Interviewer: The target is a cupin domain from Actinomycetes: MSLHVSATDVPEDTARVGVMTFTTTAVYGNESSLMIATRPPGYHSTPHTHECEQLNWLQAGEVWVFIEDRAFHMRVGDFLRVPAGAVHWAWNKSDAPCTLVEVHAPGMQHDPTVAAFAVGLFGEREEPDPAGTPMNRFLPEDSDFDPRIAEEQAR

The starting minibinder is: MDEILSEYDFSNAESKRIFRAMVSAMLYAIDDTDDPDEREEMEAEFRDKVEYFLKNNLPDVPE

This is the structural model for those sequences.
């Protein structure tokens, strides 16, 4: 059980929305999650929803974010809120990567579509760590590991 | 928007909701963009996304 983890100890992973992939590093608390996500030039996801509320902060680059009937062209330093259940998606129209810091509450580790790459409490990454408990977890010790989620998402 | 939605017979209420949101947000982005060349690029990209959605008729919403 850790209250601090160095950035170099947080594994980088690949996430998917539809056919689009992006690079992420993420840490998971009991009530929330924080993700640093880098989306390549031309990244354009499909519309989707999740039950958690999401807060975005744009650390680098630029990106269009679409939420319900509105769209916002985020520039470095901008903040954005995705309400729980809102239809949303992102488009990096630029020729450079963009980096979003995304906070979710409740944490994304409780979302079944995310659980398999969320290292530790809810499943294994697509390439499991044989050494055990992942460094990016801040969750209580009471959760169970279920490797079946990783196998389903690998399909 | 309501007129556009009446032209499509979605069998799934969630698919209709997602489509309405998607098109509304696309139009919002176009209206928010002043440069004509940029608007044309956006329109072309959005047309492709809409055609893909309609072809697949998917309520493809990752959780």
């Amino acid at each position: 059980m850790s209250l601090h983890v160095s950035a170099t100890d947080v594994p980088e992973d690949t996430a998917r929305v539809g056919v689009m992939t992006f690079t992420t590093t993420a840490v998971y608390g009991n009530e929330s999650s924080l993700m640093i996500a880098t989306r390549p030039p031309g990244y354009h996801s499909t519309p989707h929803t999740h039950e958690c509320e999401q807060l975005n902060w744009l650390q680098a680059g630029e990106v269009w974010v679409f939420i319900e009937d509105r769209a916002f062209h985020m520039r470095v330093g901008d903040f954005l809120r995705v309400p729980a259940g809102a239809v949303h998606w992102a488009w990096n129209k630029s020729d450079a990567p963009c980096t979003l810091v995304e906070v979710h509450a409740p944490g994304m580790q409780h979302d079944p579509t995310v659980a398999a790459f969320a290292v530790g409490l809810f499943g294994e990454r697509e390439e499991p760590d044989p050494a055990g408990t992942p460094m990016n977890r801040f969750l209580p010790e009471d959760s169970d590991f279920d490797p079946r989620i990783a196998e389903e998402q690998a399909r | 928007m309501d007129e556009i939605l009446s032209e499509y017979d979605f069998s799934n209420a969630e698919s209709k909701r997602i489509f309405r949101a998607m098109v509304s947000a696309m139009l919002y982005a176009i209206d928010d963009t002043d440069d004509p060349d940029e608007r044309e690029e956006m329109e072309a990209e959005f047309r492709d996304k809409v055609e893909y959605f309609l072809k697949n008729n998917l309520p493809d919403v990752p959780e």

Designer: All structures and binding effects here are computed estimates, still needing experimental confirmation.

Interviewer: Is editing the binder with p.Ile18Tyr + p.Asp32Gln a gain or a loss for binding?

Designer: A predicted wash, so the parent sequence stays. Tyr18 keeps isoleucine's contacts with target Pro47 and Val87 and adds a hydrogen bond to Thr49. Gln32 bonds to the target's Ala71 backbone. However, the binder shifts, and its Phe46 leaves target His44 and Phe66, perhaps offsetting those additions.

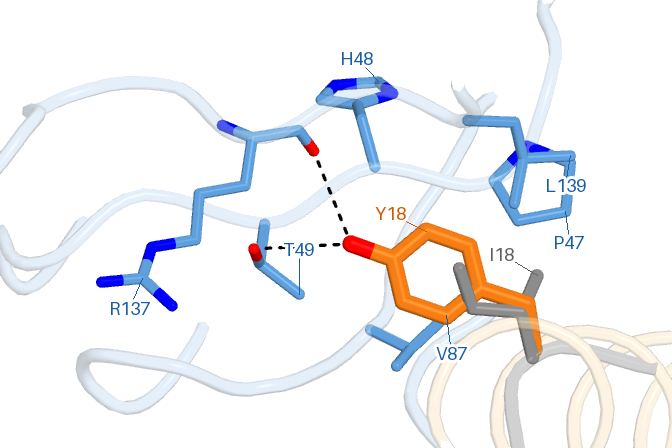
The p.Ile18Tyr edit near target Pro47, Thr49 and Val87, with the old side chain gray, the new one orange and target residues blue. These views use one predicted model apiece and draw its polar contacts as dashes; only those that persist from model to model count as bonds in the text.

Interviewer: Does p.Ser24Gln + p.Glu45Arg + p.Phe46His + p.Glu63Arg bind more tightly or more loosely than the parent sequence?

Designer: Far more loosely, by prediction, with no reliable placement. In the parent sequence, Glu45 hydrogen-bonds to target His44, while Phe46 rests against target His44, Phe66 and Trp91. Reversing a charge and adding polarity beside this aromatic patch may both hurt.

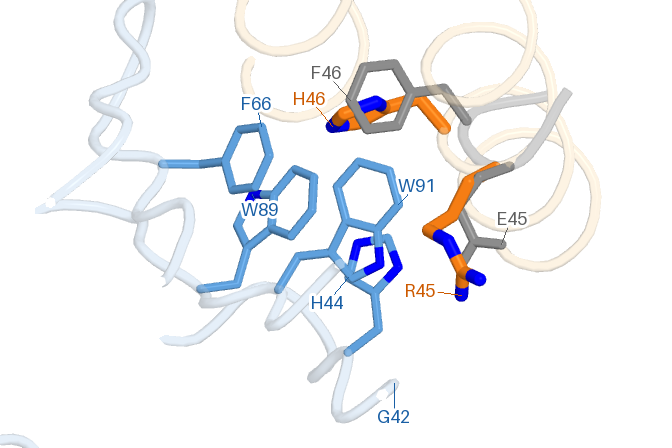
The p.Glu45Arg + p.Phe46His edits, overlaid on the parent pose near target His44, Phe66 and Trp91.

Interviewer: Is binding impaired by p.Ser24Leu + p.Ala25Asp + p.Met26Phe + p.Glu63Ala?

Designer: Yes, severely in the prediction, and no convincing complex forms. Binder Ala25 normally nestles against target Phe66, Asp69 and Arg70. Aspartate might crowd that spot and repel Asp69, though the other edits could contribute.

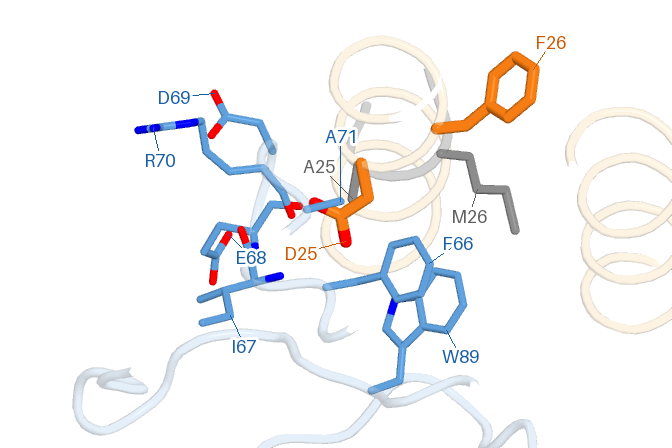
The p.Ala25Asp + p.Met26Phe edits, overlaid on the parent pose near target Phe66, Asp69 and Trp89.

Interviewer: Does p.Ala25Val + p.Glu38Val + p.Val61Met + p.Pro62Leu weaken the interaction?

Designer: Yes, the computed interaction is much weaker, and the binder's placement is uncertain. Its residues 38, 61 and 62 have little or no target contact beforehand, so suspicion falls on position 25, where branched valine may be too bulky.

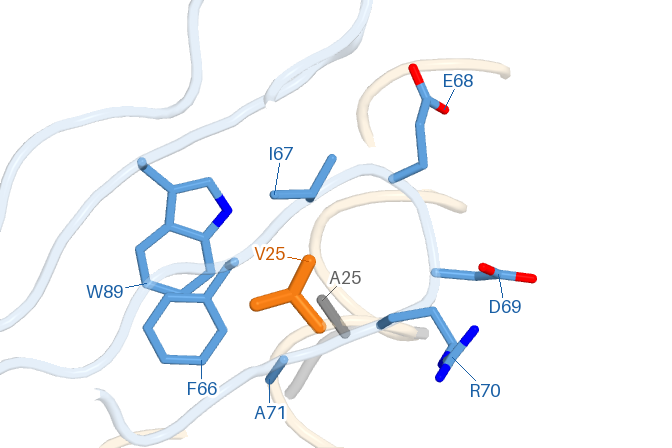
The p.Ala25Val edit, overlaid on the parent pose near target Phe66, Asp69 and Arg70.

Interviewer: Is p.Ala25Ser + p.Val61Tyr a gain or a loss?

Designer: Neither, as modelled, so neither edit is kept. Ser25 holds alanine's contacts with target Phe66, Asp69 and Arg70, suggesting that a small polar group fits. Binder position 61, in the tail, still makes no lasting contact.

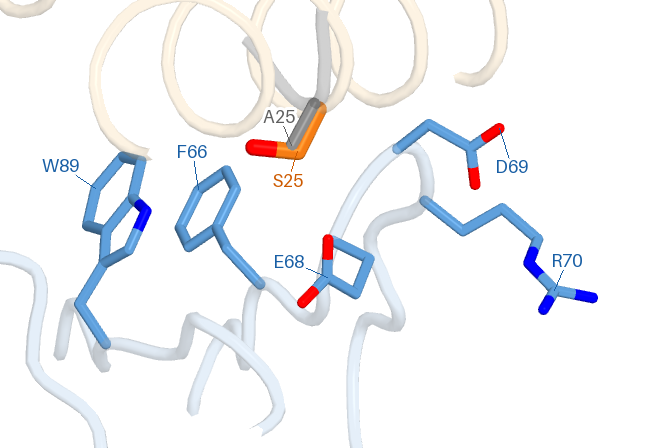
The p.Ala25Ser edit beside target Phe66, Asp69 and Arg70.

Interviewer: Is binding tighter or looser with p.Ile18Leu + p.Ala25Leu + p.Glu45Asn + p.Glu63Leu?

Designer: It is predicted to be far looser, without a dependable bound structure. Leucine again puts bulk at binder position 25, and the shorter Asn45 might miss the hydrogen bond to target His44. Their effects cannot be separated here.

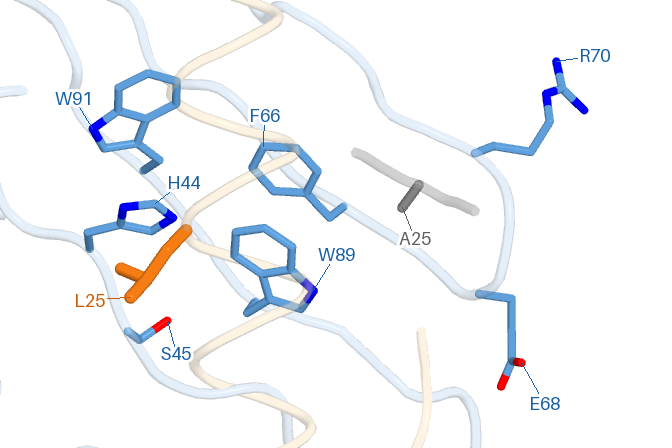
The p.Ala25Leu edit, overlaid on the parent pose near target Phe66, Arg70 and Trp89.

Interviewer: Is binding impaired by p.Ala25Ser + p.Asp32Gln + p.Lys49Ile + p.Phe53Thr?

Designer: No, predicted binding is enhanced, and this becomes the parent sequence. Binder Lys49 contacts target His44 and bonds to its backbone; Ile49 gives up that bond but touches His44, Trp89 and Trp91, a plausible match of hydrocarbon to aromatic rings. Ser25 keeps its contacts, Gln32 bonds to the target's Ala71 backbone, and Thr53 grazes a surface that phenylalanine does not engage.

The binder also shifts, bringing its Phe10 onto target Phe122 and its Ser15 and Ile18 to target Leu121. The edits at 25 and 32 each appear in an earlier neutral design, which points toward 49, 53 or the combination.

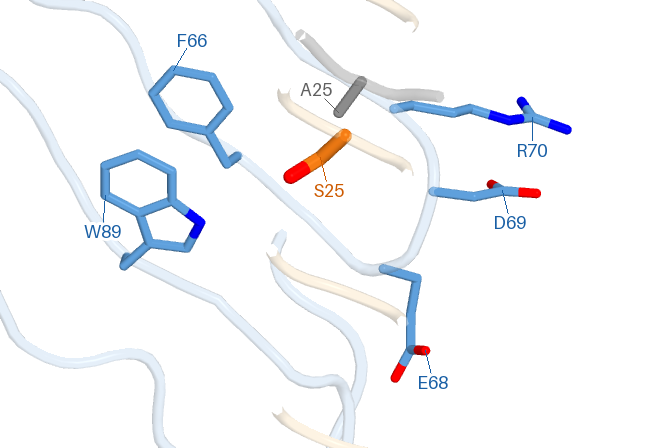
The p.Ala25Ser edit among target Phe66, Asp69, Arg70 and Trp89.

Interviewer: Does p.Ile18Asn + p.Ala21Gly + p.Glu45Gln + p.Leu58Tyr weaken the interaction?

Designer: Yes, greatly in the model, leaving no trustworthy arrangement. Binder Ile18 and Ala21 normally cover target Val87, which polar asparagine and helix-loosening glycine probably do poorly. Neutral Gln45 also cannot keep glutamate's salt bridge to target Lys93.

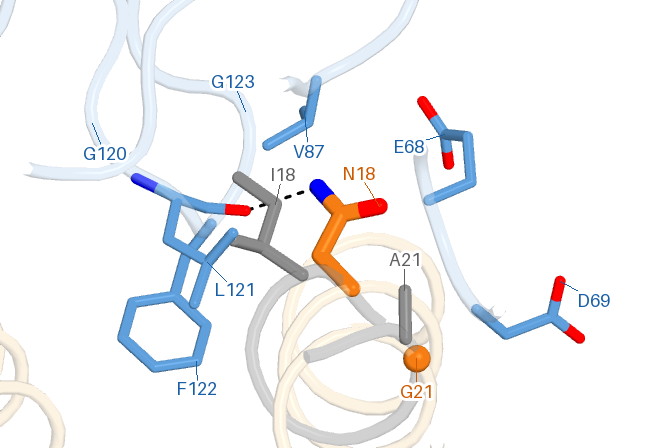
The p.Ile18Asn + p.Ala21Gly edits near target Glu68, Val87 and Leu121.

Interviewer: Would you call p.Tyr52Asp + p.Asn57Asp a gain or a loss?

Designer: A computed wash, and the parent sequence stands. Asp52 trades tyrosine's contacts with target Val19 and Met20 for a hydrogen bond to His44. Asp57 loses the bond to target Thr46 and sits near the like-charged Glu124. New packing elsewhere, including binder Met42 against target Trp91, may compensate.

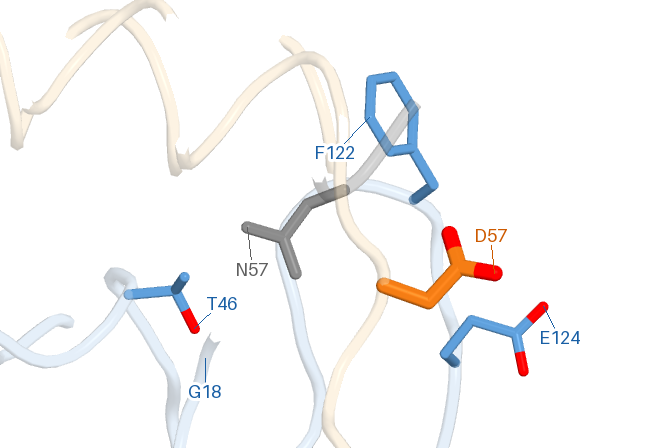
The p.Asn57Asp edit near target Thr46, Phe122 and Glu124.

Interviewer: Does p.Ala21Glu + p.Ser25Glu + p.Ala29Glu + p.Glu45Thr bind more tightly or more loosely?

Designer: Much more loosely, the prediction says, and in a different orientation. Binder Glu21 pairs with target Lys93, Glu25 meets target Trp91, and Glu29 bonds to target His44. Long, charged side chains probably cannot fit the original close-packed face, next to the target's acidic Glu68 and Asp69.

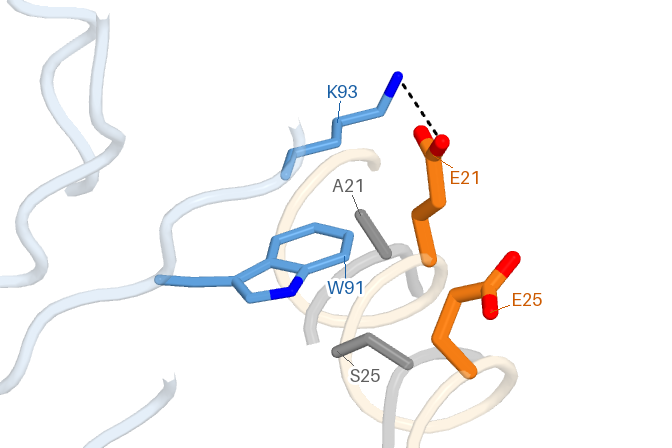
The p.Ala21Glu + p.Ser25Glu edits with target Trp91 and Lys93.

Interviewer: Is binding impaired by p.Met22Pro + p.Ala29Gly + p.Met42Tyr + p.Leu58Met?

Designer: Yes, a large loss is predicted, with no clear docking. Binder Met22 normally lies against target Pro47 and Trp89, while binder Ala29 and Met42 share target Trp64. Proline and glycine probably destabilize the binder's second helix, besides altering that packing.

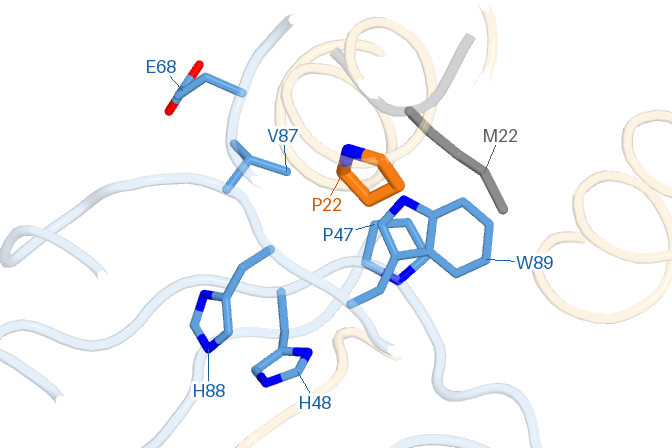
The p.Met22Pro edit, overlaid on the parent pose near target Pro47 and Trp89.

Interviewer: Does p.Ile18Val + p.Phe46Leu weaken the interaction?

Designer: Yes, the modelled interaction weakens sharply. Val18 retains target Pro47, Val87 and Leu121, but Leu46 loses phenylalanine's hold on target Phe66, Trp89 and Trp91, and the binder shifts. The missing ring is the likelier cause, suggesting that hydrophobicity alone is insufficient there.

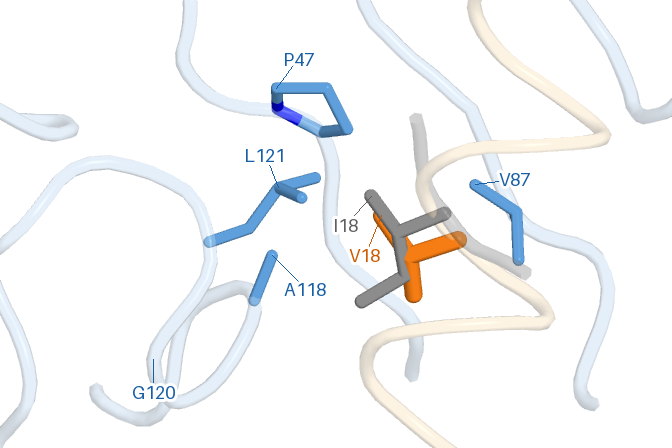
The p.Ile18Val edit beside target Pro47, Val87 and Leu121.

Interviewer: Is p.Phe10Asp + p.Glu14Ser + p.Met22Arg + p.Ile49Val a gain or a loss?

Designer: A large predicted loss. Arg22 adds hydrogen bonds to target His44 and the Ser45 backbone, but Asp10 leaves target Phe122, and the smaller Val49 no longer reaches target His44, Trp89 or Trp91. The new bonds apparently cannot replace that nonpolar packing.

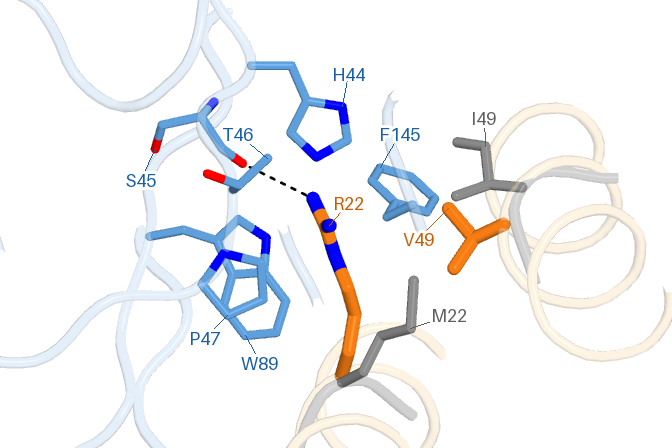
The p.Met22Arg + p.Ile49Val edits near target His44, Ser45 and Trp89.

Interviewer: Does p.Ile18Leu + p.Asn57His bind more tightly or more loosely?

Designer: Neither; it is expected to bind about as well, and is not kept. Leu18 preserves isoleucine's contacts and adds target His48. His57 stays against target Phe122 but loses the hydrogen bond to Thr46, which again looks dispensable.

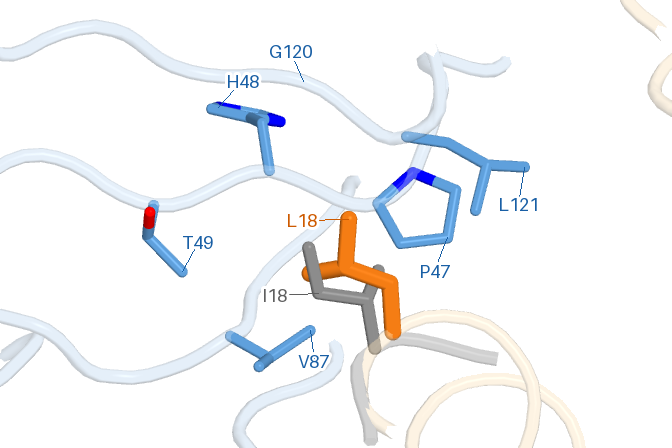
The p.Ile18Leu edit beside target Pro47, His48, Val87 and Leu121.

Interviewer: Is binding impaired by p.Tyr28Ser + p.Ala29Arg + p.Gln32Met + p.Glu41Asp?

Designer: Yes, heavily as computed, and no credible complex emerges. Arginine may not fit where binder Ala29 meets target Trp64. Met32 cannot make glutamine's bond to the target's Ala71 backbone, and Asp41 may fall short of glutamate's partner, target Lys93.

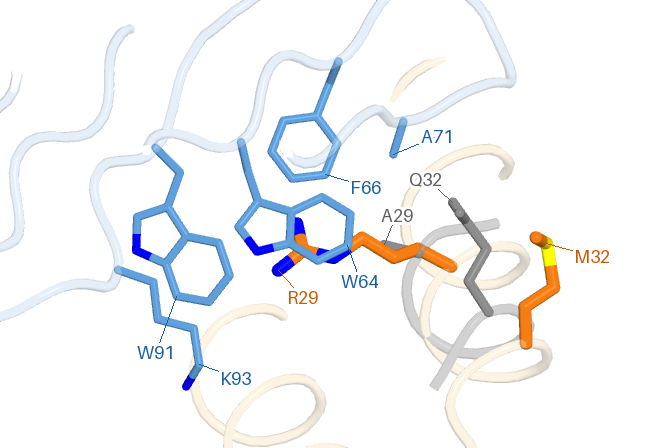
The p.Ala29Arg + p.Gln32Met edits, overlaid on the parent pose near target Trp64 and Ala71.

Interviewer: Does p.Phe46Trp + p.Asn57Met weaken the interaction?

Designer: Yes, predicted binding falls steeply. Trp46 loses phenylalanine's contacts with target Phe66, Trp89 and Trp91, while Met57 touches target Thr46 without a hydrogen bond. Since position 57 tolerates other edits, a poor fit of the larger ring seems the better explanation.

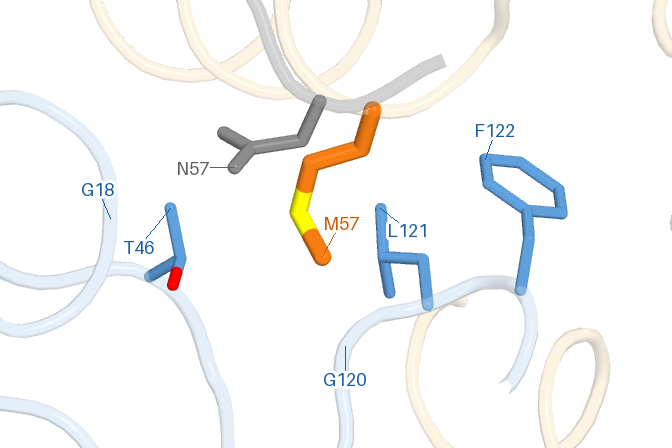
The p.Asn57Met edit near target Thr46 and Phe122.

Interviewer: Is p.Met22Ile + p.Tyr28Glu + p.Glu45Asp + p.Ile49Leu a gain or a loss?

Designer: A loss, by prediction. Glu28 gains a salt bridge to target Arg70 and a bond to the Ala71 backbone. But Ile22 loses target Trp89, Leu49 loses target Trp91, and Asp45 loses the salt bridge to target Lys93, which together probably outweigh it.

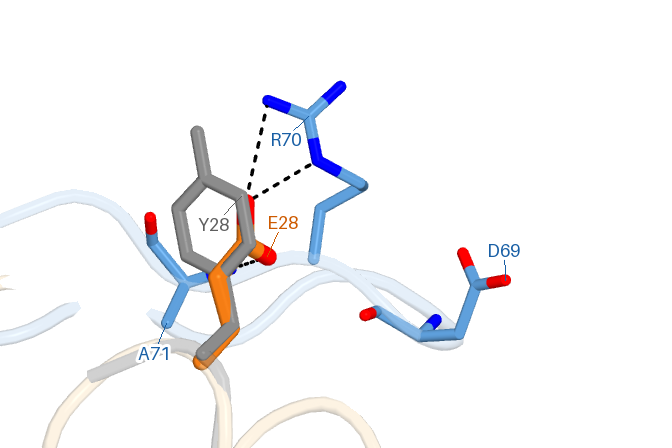
The p.Tyr28Glu edit beside target Asp69, Arg70 and Ala71.

Interviewer: Does p.Tyr28Asn + p.Leu54Met bind more tightly or more loosely than the parent sequence?

Designer: More tightly, as modelled, and both edits are kept. Asn28 stays against target Arg70, and its amide hydrogen-bonds to the Ala71 backbone, where tyrosine only packs. Met54, like leucine, touches target Phe122. Elsewhere, binder Ser25 bonds to target Trp89, and binder Phe10 reaches target Leu121. Neither edit can be credited alone.

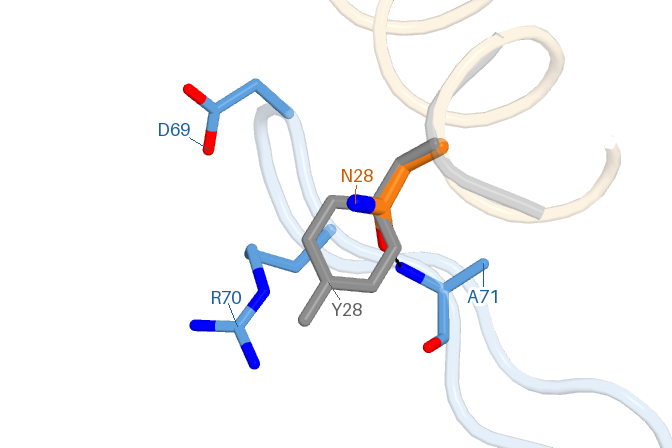
The p.Tyr28Asn edit beside target Asp69, Arg70 and Ala71.

Interviewer: Which design is best overall?

Designer: That one, with predicted binding far better than the start. It carries p.Ala25Ser + p.Tyr28Asn + p.Asp32Gln + p.Lys49Ile + p.Phe53Thr + p.Leu54Met.

Its sequence is: MDEILSEYDFSNAESKRIFRAMVSSMLNAIDQTDDPDEREEMEAEFRDIVEYTMKNNLPDVPE

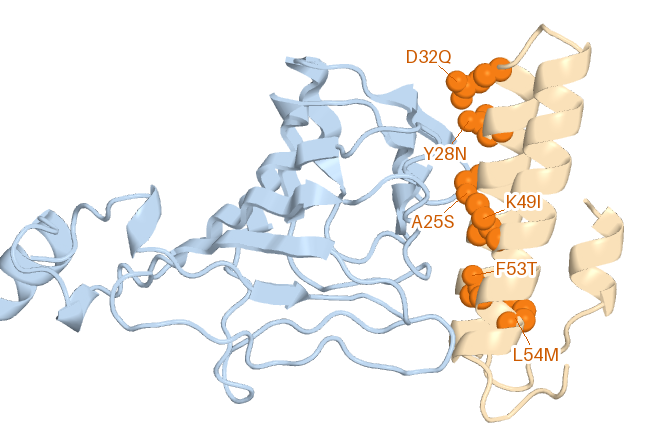
The whole final complex, with the target pale blue, the binder pale orange and side chains that differ from the start as orange spheres.

Interviewer: What does this target want from a binder?

Designer: The predictions favor well-fitted nonpolar side chains against target Phe66, Trp89 and Trp91, namely binder Met22, Phe46 and Ile49. They also favor a sizeable hydrophobic residue at binder position 18, over target Pro47 and Val87, and binder Phe10 and Met54 against the target loop bearing Phe122.

Binder positions 21, 25 and 29 do best small, with alanine or serine at 25. The preferred polar contacts are amides at binder 28 and 32 for the target's Ala71 backbone, and glutamate at 45 for target Lys93.

Although edits come in groups, the predictions argue against bulk or charge at the small positions, proline or glycine in the second helix, replacing binder Phe46, and giving up packing on the target's tryptophans for extra polar bonds.